The target was a bacterial DUF192 domain-containing protein.

Target sequence: MKIRTHLKSGMKLVDMKLCGTSLQVEVASTPAEKQKGLMFRQALPENQGMLFRFNKPQQVSFWMDNTAIPLDVGFFTGDGKLREVHSLKPFDLNSVSSKRKDIQYALEVNRGWFKHHCQ

Starting nanobody, numbered sequentially along the chain: QVQLVESGGGLVQAGGSLRLSCAASGRSVSLYHTAWFRQAPGKEREFVAAVLRSGETIYADSVKGRFTISRDNAKNTVFLQMNSLKPEDTAVYYCAAMNYGYWSQDDDDYQYWGQGTQVTVSS

Here is the predicted structure of the unmutated complex.
Amino acid sequence: MKIRTHLKSGMKLVDMKLCGTSLQVEVASTPAEKQKGLMFRQALPENQGMLFRFNKPQQVSFWMDNTAIPLDVGFFTGDGKLREVHSLKPFDLNSVSSKRKDIQYALEVNRGWFKHHCQ
Amino acid sequence: QVQLVESGGGLVQAGGSLRLSCAASGRSVSLYHTAWFRQAPGKEREFVAAVLRSGETIYADSVKGRFTISRDNAKNTVFLQMNSLKPEDTAVYYCAAMNYGYWSQDDDDYQYWGQGTQVTVSS
Repeated sequence: MKIRTHLKSGMKLVDMKLCGTSLQVEVASTPAEKQKGLMFRQALPENQGMLFRFNKPQQVSFWMDNTAIPLDVGFFTGDGKLREVHSLKPFDLNSVSSKRKDIQYALEVNRGWFKHHCQ
Repeated sequence: QVQLVESGGGLVQAGGSLRLSCAASGRSVSLYHTAWFRQAPGKEREFVAAVLRSGETIYADSVKGRFTISRDNAKNTVFLQMNSLKPEDTAVYYCAAMNYGYWSQDDDDYQYWGQGTQVTVSS
């Protein structure tokens, strides 16, 4: 994963290349940004996503609360390598926890994105 | 808004046990991921254990096998059973909660905190 940050008209977007495909991601680094996430959004453009950054390597969990978009989540170690991919079911209260304890980034994208681009 | 009150701390000899309680009020504890953190003098606050909304439990490596976190929704309380205590476990233990579409061990992601309870483990 390579990340370059730029700002456009008050929007915080980062260009990112993953599996040979370019993405634009919103970066959620502060607690407030992570807490907002993709909640209440109706859609996510095909090659856009949200990248969550954590302060240190750790186990993390994700689920869809108040989110209707079908999403997959990818978990990355601090070196930017994709280690795990999981599906999130809309309105599912069950969490999806990383199996690894050294995750530092998580990327939420439309369901099927990883399978389409990383296989 | 949920309010959290820890209890059950104290002085114990190495090898002993303590059970900490985190009583929640204002909201059901089942709505939150609840975690224990601890802070020893002069050290950064560190993650100990969590019980997620789903009921899944997660432990720091330093306490796995010795500590057990549990949640009792009827009592609106989260417990930390601490067995085989070591002097290195001496710290103020804090209960904290968060309620969002993710969970992490980063303490700044937690919105609600108790006052802390002191645990002292003597040699």

All structures and effects on binding described here were predicted computationally, and none was measured.

The first design changed the binder's Ser54 to Asp in CDR2, where the serine had hydrogen-bonded to target Ser95. The result was a gain in predicted affinity, and this design became the template for further substitutions. Asp54 kept the bond and added one to the backbone of Ser95, probably because a branched carboxylate can accept hydrogen bonds in more directions than a hydroxyl.

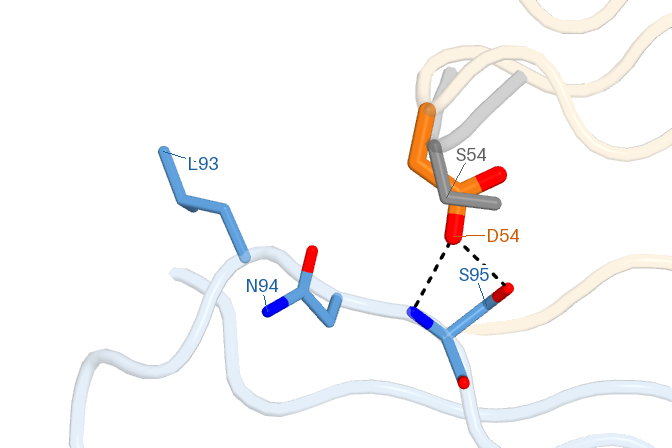
Ser54 to Asp beside target Leu93, Asn94 and Ser95, with the old side chain in gray, the new one in orange and the target in blue. Throughout, dashed lines are the polar contacts of just the one model drawn; some don't hold up in repeat predictions, and the text doesn't count them.

In CDR3, Tyr102 to Phe altered a ring that lay against target Lys34, Gln35, Phe54 and Phe62. The substitution was predicted to be strongly destabilizing for binding and was not kept. No reliable complex could be modelled. Since only the hydroxyl had been removed, that group appeared important, although the tyrosine's contacts did not reveal why.

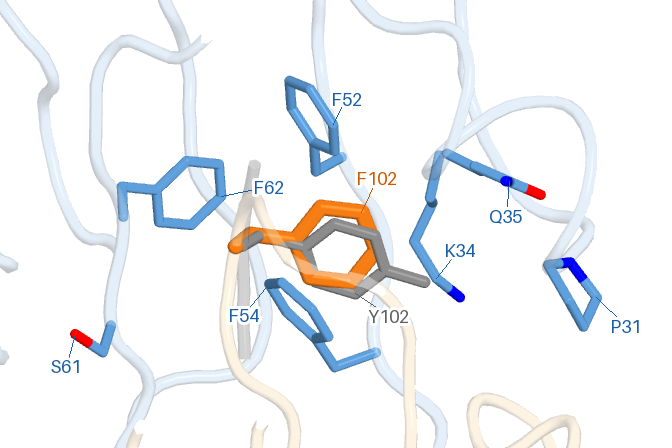
Tyr102 to Phe, overlaid on the template's pose, with target Lys34, Gln35, Phe54 and Phe62.

The next design combined Glu56 to Leu in CDR2 with Asp109 to Ala in CDR3. Glu56 had hydrogen-bonded to target Ser95 and Ser97, and Asp109 had formed a salt bridge with target Lys34. Modelled recognition of the target was poorer, and the template stood. Leu56 only grazed target Ser61 and Ser97, and Ala109 only Pro31, while neighbouring contacts rearranged. Giving up polar bonds for so little nonpolar contact was the likely cost, though the two substitutions could not be separated.

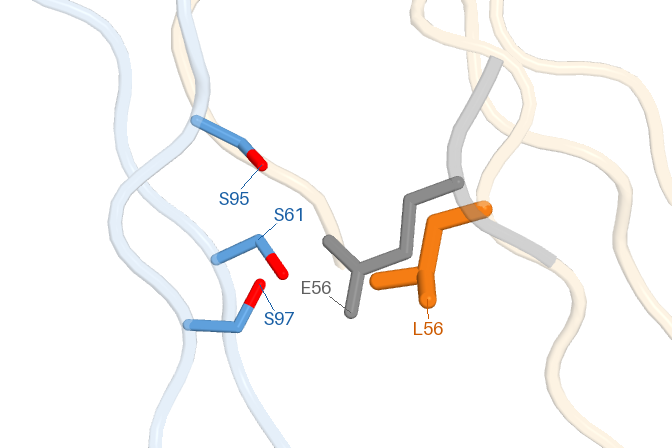
Glu56 to Leu with target Ser61, Ser95 and Ser97.

Tyr102 to Glu put an acid in place of the binder ring that met target Lys34, Gln35, Phe54 and Phe62. With this substitution, the nanobody was expected to be a far looser partner, and it was set aside. Its position on the target was uncertain. A carboxylate presumably could not replace a ring beside two phenylalanines, even with a lysine nearby.

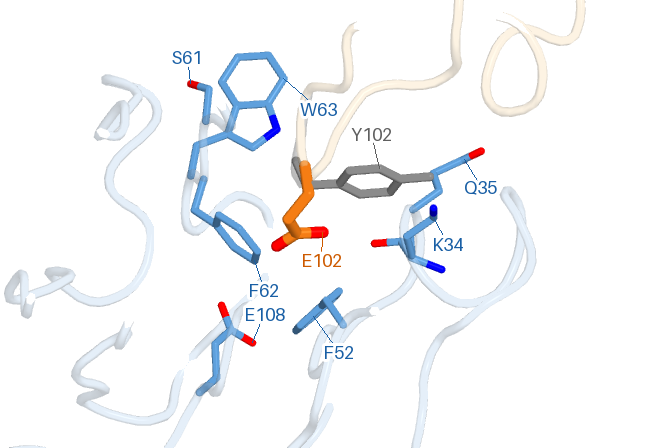
Tyr102 to Glu with target Lys34, Gln35, Phe52 and Phe62.

Ile58 to Phe in CDR2 was paired with Tyr100 to Asn in CDR3. The original residues had rested against target Gln59 and Gln35, respectively. According to the structural model, the pair increased binding, and both entered the template. Phe58 reached target Ser97 as well as Gln59, while the smaller Asn100 still met Gln35. The broader aromatic surface at position 58 may have helped, but neither substitution was tested alone.

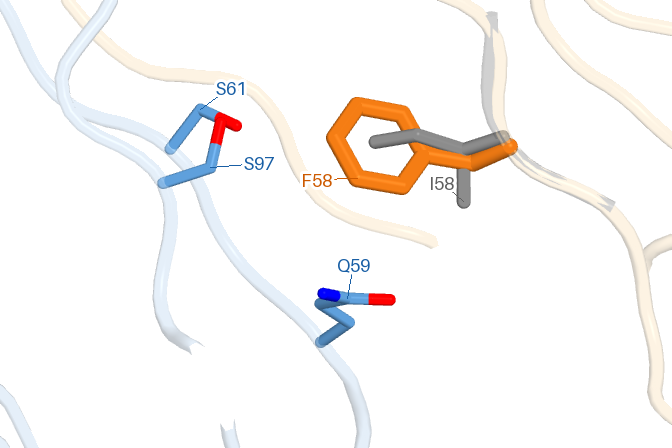
Ile58 to Phe with target Gln59, Ser61 and Ser97.

Asn99 to Phe and Asp108 to Ser both fell in CDR3. Asn99 had only brushed target Gln35, whereas Asp108 had contacted target Pro31 and hydrogen-bonded to Asn55. Predicted affinity fell, and neither was retained. Phe99 remained marginal to the interface, and Ser108 kept the hydrogen bond but lost Pro31. The pair thus seemed to surrender a contact and gain nothing from the added ring.

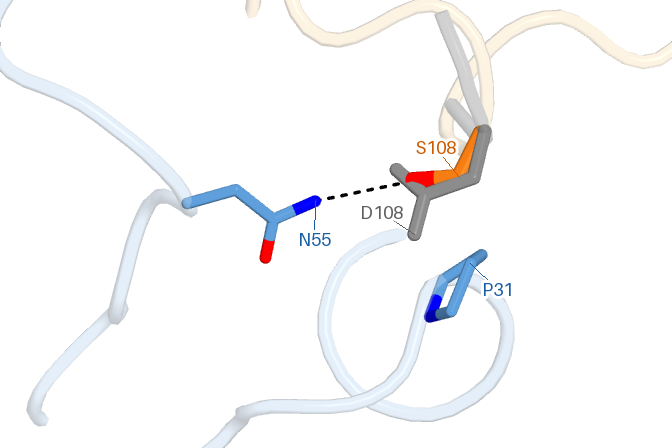
Asp108 to Ser with target Pro31 and Asn55.

Leu52 to Tyr in CDR2 came with Tyr102 to Ile. Leu52 had lightly touched target Ser61, Trp63 and Ser95, and Tyr102 now sat against target Lys34, Phe54 and Phe62. The computed effect on binding was severely destabilizing, so the template was unchanged. No dependable binding mode emerged. Isoleucine offered neither the ring nor the hydroxyl of tyrosine, which could suffice as an explanation, although added bulk at position 52 may also have contributed.

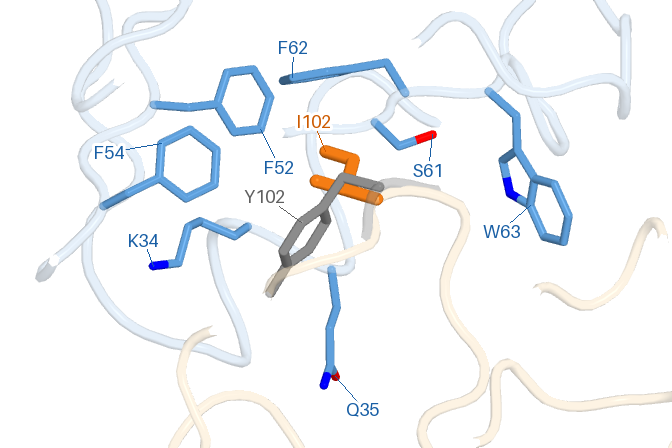
Tyr102 to Ile with target Lys34, Phe52, Phe54 and Phe62.

Another design joined Tyr102 to Thr with Asp109 to Lys. Both original residues had engaged target Lys34, the aspartate through a salt bridge and the tyrosine while also meeting Phe54 and Phe62. Predicted recognition was much poorer, and the design was dropped. The binder could not be placed with confidence. Threonine's hydroxyl probably lacked the reach of tyrosine's, and Lys109 may have repelled the target lysine.

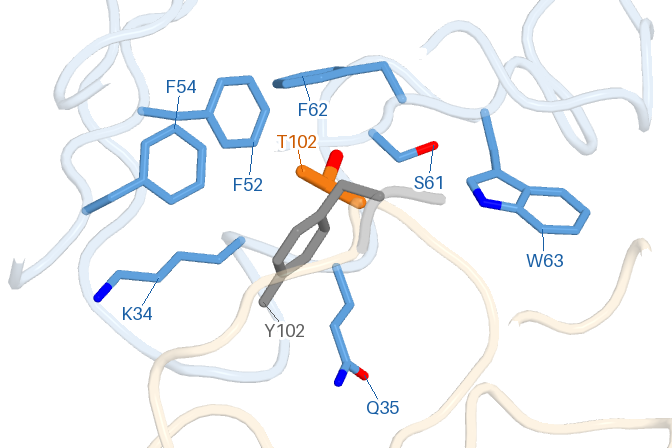
Tyr102 to Thr with target Lys34, Phe52, Phe54 and Phe62.

Glu56 to Val was combined with Gly101 to Asp in CDR3. Glu56 had bonded to target Ser95 and Ser97, and Gly101 had made a main-chain hydrogen bond with the backbone of target Trp63. Engineered together, they gave what was expected to be a tighter partner, which became the template. Val56 merely skimmed Ser95. Asp101 preserved the backbone bond and lay against target Asp65 despite their like charges. Meanwhile, binder Arg53 gained a salt bridge to Asp65, and binder Asp54 met Trp63. The arginine may have offset the repulsion between the acids, but the gain could be assigned only to the pair of substitutions.

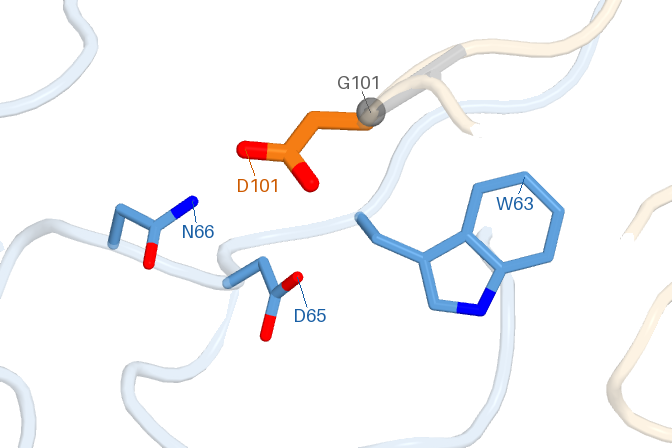
Gly101 to Asp with target Trp63, Asp65 and Asn66.

Asn99 to Asp accompanied Asp106 to Val in CDR3. Asn99 had made slight contact with target Gln35. Asp106 had lain against target Phe54 and Asn55, hydrogen-bonded to Gln58 and the Asn55 backbone, and formed a salt bridge with Lys56. The model indicated a large decrease in binding, and both were discarded. The predicted complex was unreliable. Valine's inability to sustain those polar bonds was a plausible cause, though Asp99 could not be excluded.

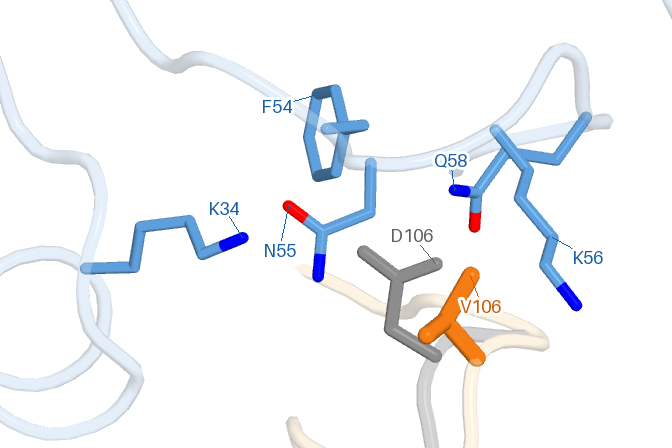
Asp106 to Val with target Phe54, Asn55, Lys56 and Gln58.

Asp54 to Ser and Phe58 to Ile restored two starting residues. In the template, binder Asp54 met target Trp63 and bonded to Ser95, while Phe58 lay against target Gln59. A large loss of predicted affinity followed, and the template was kept. Ser54 and Ile58 scarcely reached Ser95 and Gln59, and binder Gln105 and Asp106 lost their bonds to target Lys56. This suggested that a weaker CDR2 contact could also unsettle CDR3.

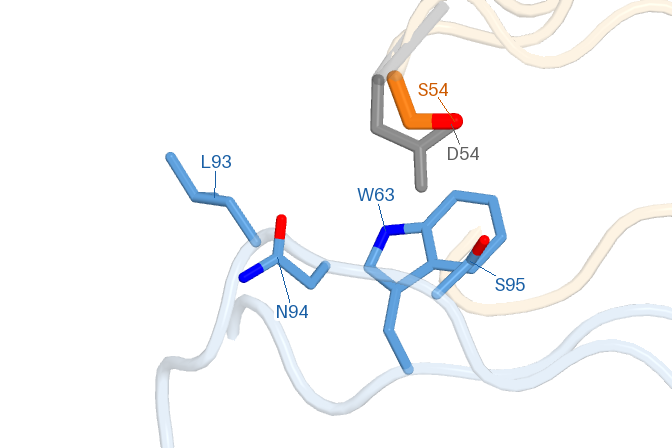
Asp54 to Ser with target Trp63, Asn94 and Ser95.

Phe58 to His and Asp106 to Gly altered the binder's contact with target Gln59 and its network around target Phe54, Asn55, Lys56 and Gln58. The combination was computed to be markedly destabilizing for binding and was not adopted. His58 stayed against Gln59 and added a hydrogen bond, but Gly106 made only a backbone bond to Gln58. Binder Arg53, Gln105 and Asp108 also lost contacts. Removal of the aspartate side chain was the likelier cause.

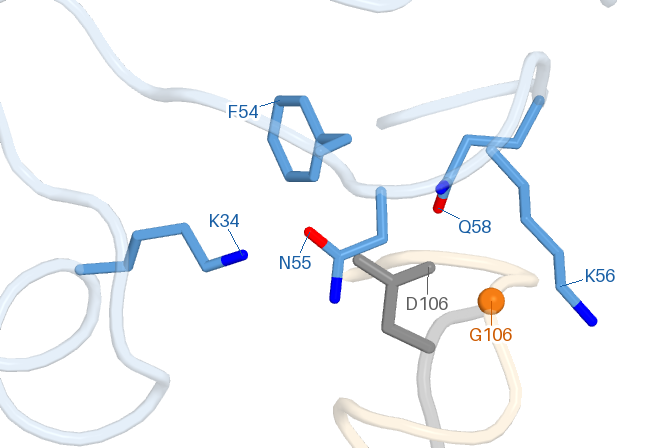
Asp106 to Gly with target Phe54, Asn55, Lys56 and Gln58.

Asn100 to Phe was tried with Tyr102 to Glu. Asn100 had contacted target Gln35, and Tyr102 target Lys34, Phe54 and Phe62. Recognition was predicted to be far poorer, leaving the template in place. No credible complex was obtained, as with Glu102 alone, so a ring at position 100 apparently could not compensate for the missing tyrosine.

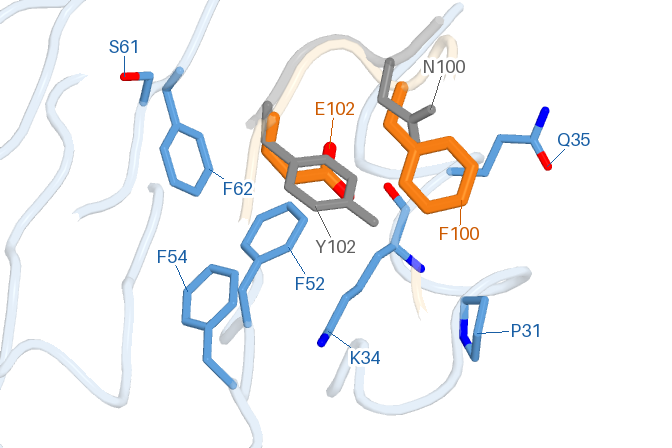
Tyr102 to Glu and Asn100 to Phe with target Lys34, Gln35, Phe54 and Phe62.

Asp106 to Asn kept the shape but removed the charge of the binder residue that paired with target Lys56 and met Phe54, Asn55 and Gln58. The resulting nanobody was expected to be a much looser partner and was not carried forward. Asn106 still hydrogen-bonded to Gln58 and the Asn55 backbone, but the salt bridge and Phe54 contact disappeared. Binder Gln105 and Asp108 lost their bonds to Lys56 and Asn55, respectively. The negative charge therefore seemed to hold this stretch of CDR3 in place, consistent with the valine and glycine designs.

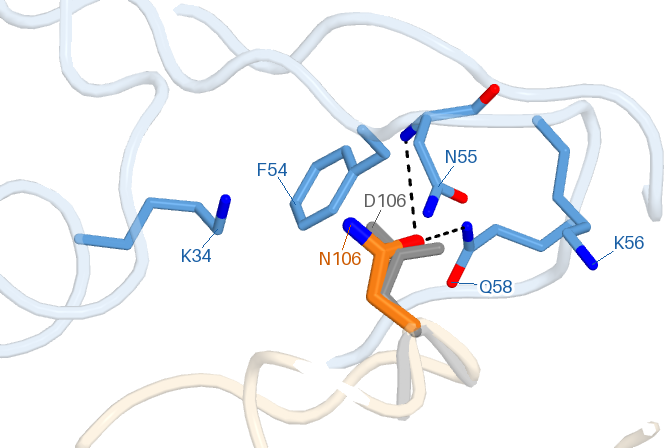
Asp106 to Asn with target Phe54, Asn55, Lys56 and Gln58.

Phe58 to Ile was also paired with Asp101 to Gly. Phe58 had rested against target Gln59, and Asp101 had contacted target Asp65 and bonded to the Trp63 backbone. In the structural model, binding decreased sharply, and the template was retained. Gly101 kept the backbone bond but no longer met Asp65, and Ile58 only grazed target Gln59 and Ser61. Binder Gln105 and Asp106 again lost target Lys56. Both designs that restored Ile58 fared poorly, pointing to a role for the ring without isolating it.

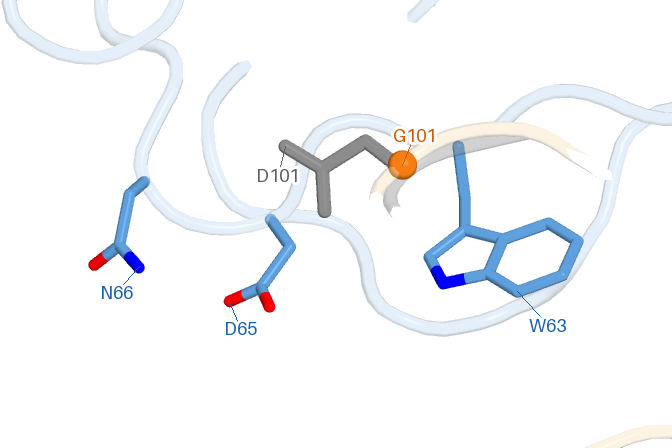
Asp101 to Gly with target Trp63, Asp65 and Asn66.

The best design overall carried Ser54 to Asp, Glu56 to Val, Ile58 to Phe, Tyr100 to Asn and Gly101 to Asp. Its interface was modelled with confidence, and its predicted binding was far better than that of the starting nanobody.

Final sequence: QVQLVESGGGLVQAGGSLRLSCAASGRSVSLYHTAWFRQAPGKEREFVAAVLRDGVTFYADSVKGRFTISRDNAKNTVFLQMNSLKPEDTAVYYCAAMNNDYWSQDDDDYQYWGQGTQVTVSS

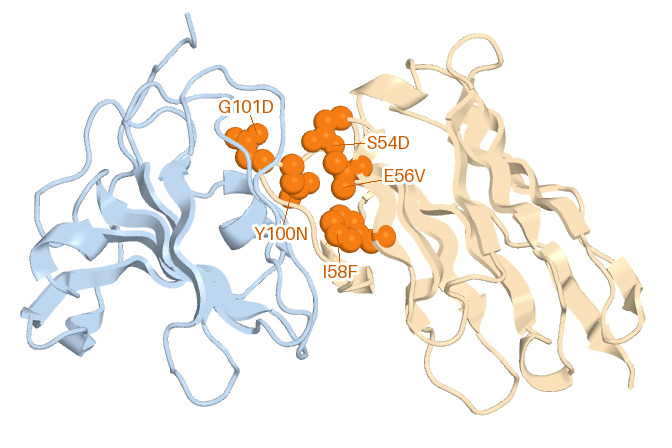
The final complex, with the target in pale blue, the binder in pale orange and the substituted side chains as orange spheres.

For this target, the predictions favored a CDR3 with tyrosine at position 102 against target Lys34, Phe54 and Phe62, and aspartate at position 106 beside target Lys56. Between them, binder Trp103, which was never varied, lay along target Gln59, Val60, Ser61 and Trp63, and the backbones of positions 101 and 103 bonded to the target's main chain. In CDR2, aspartate was preferred at position 54, facing target Ser95. Evidence from paired substitutions also supported phenylalanine at 58 against target Gln59, aspartate at 101 with binder Arg53 near target Asp65, and aspartates at 108 and 109 facing target Asn55 and Lys34. Positions 56 and 100 accommodated smaller residues. The changes most clearly disfavored were replacing Tyr102, even with phenylalanine, and removing the charge of Asp106, even with asparagine.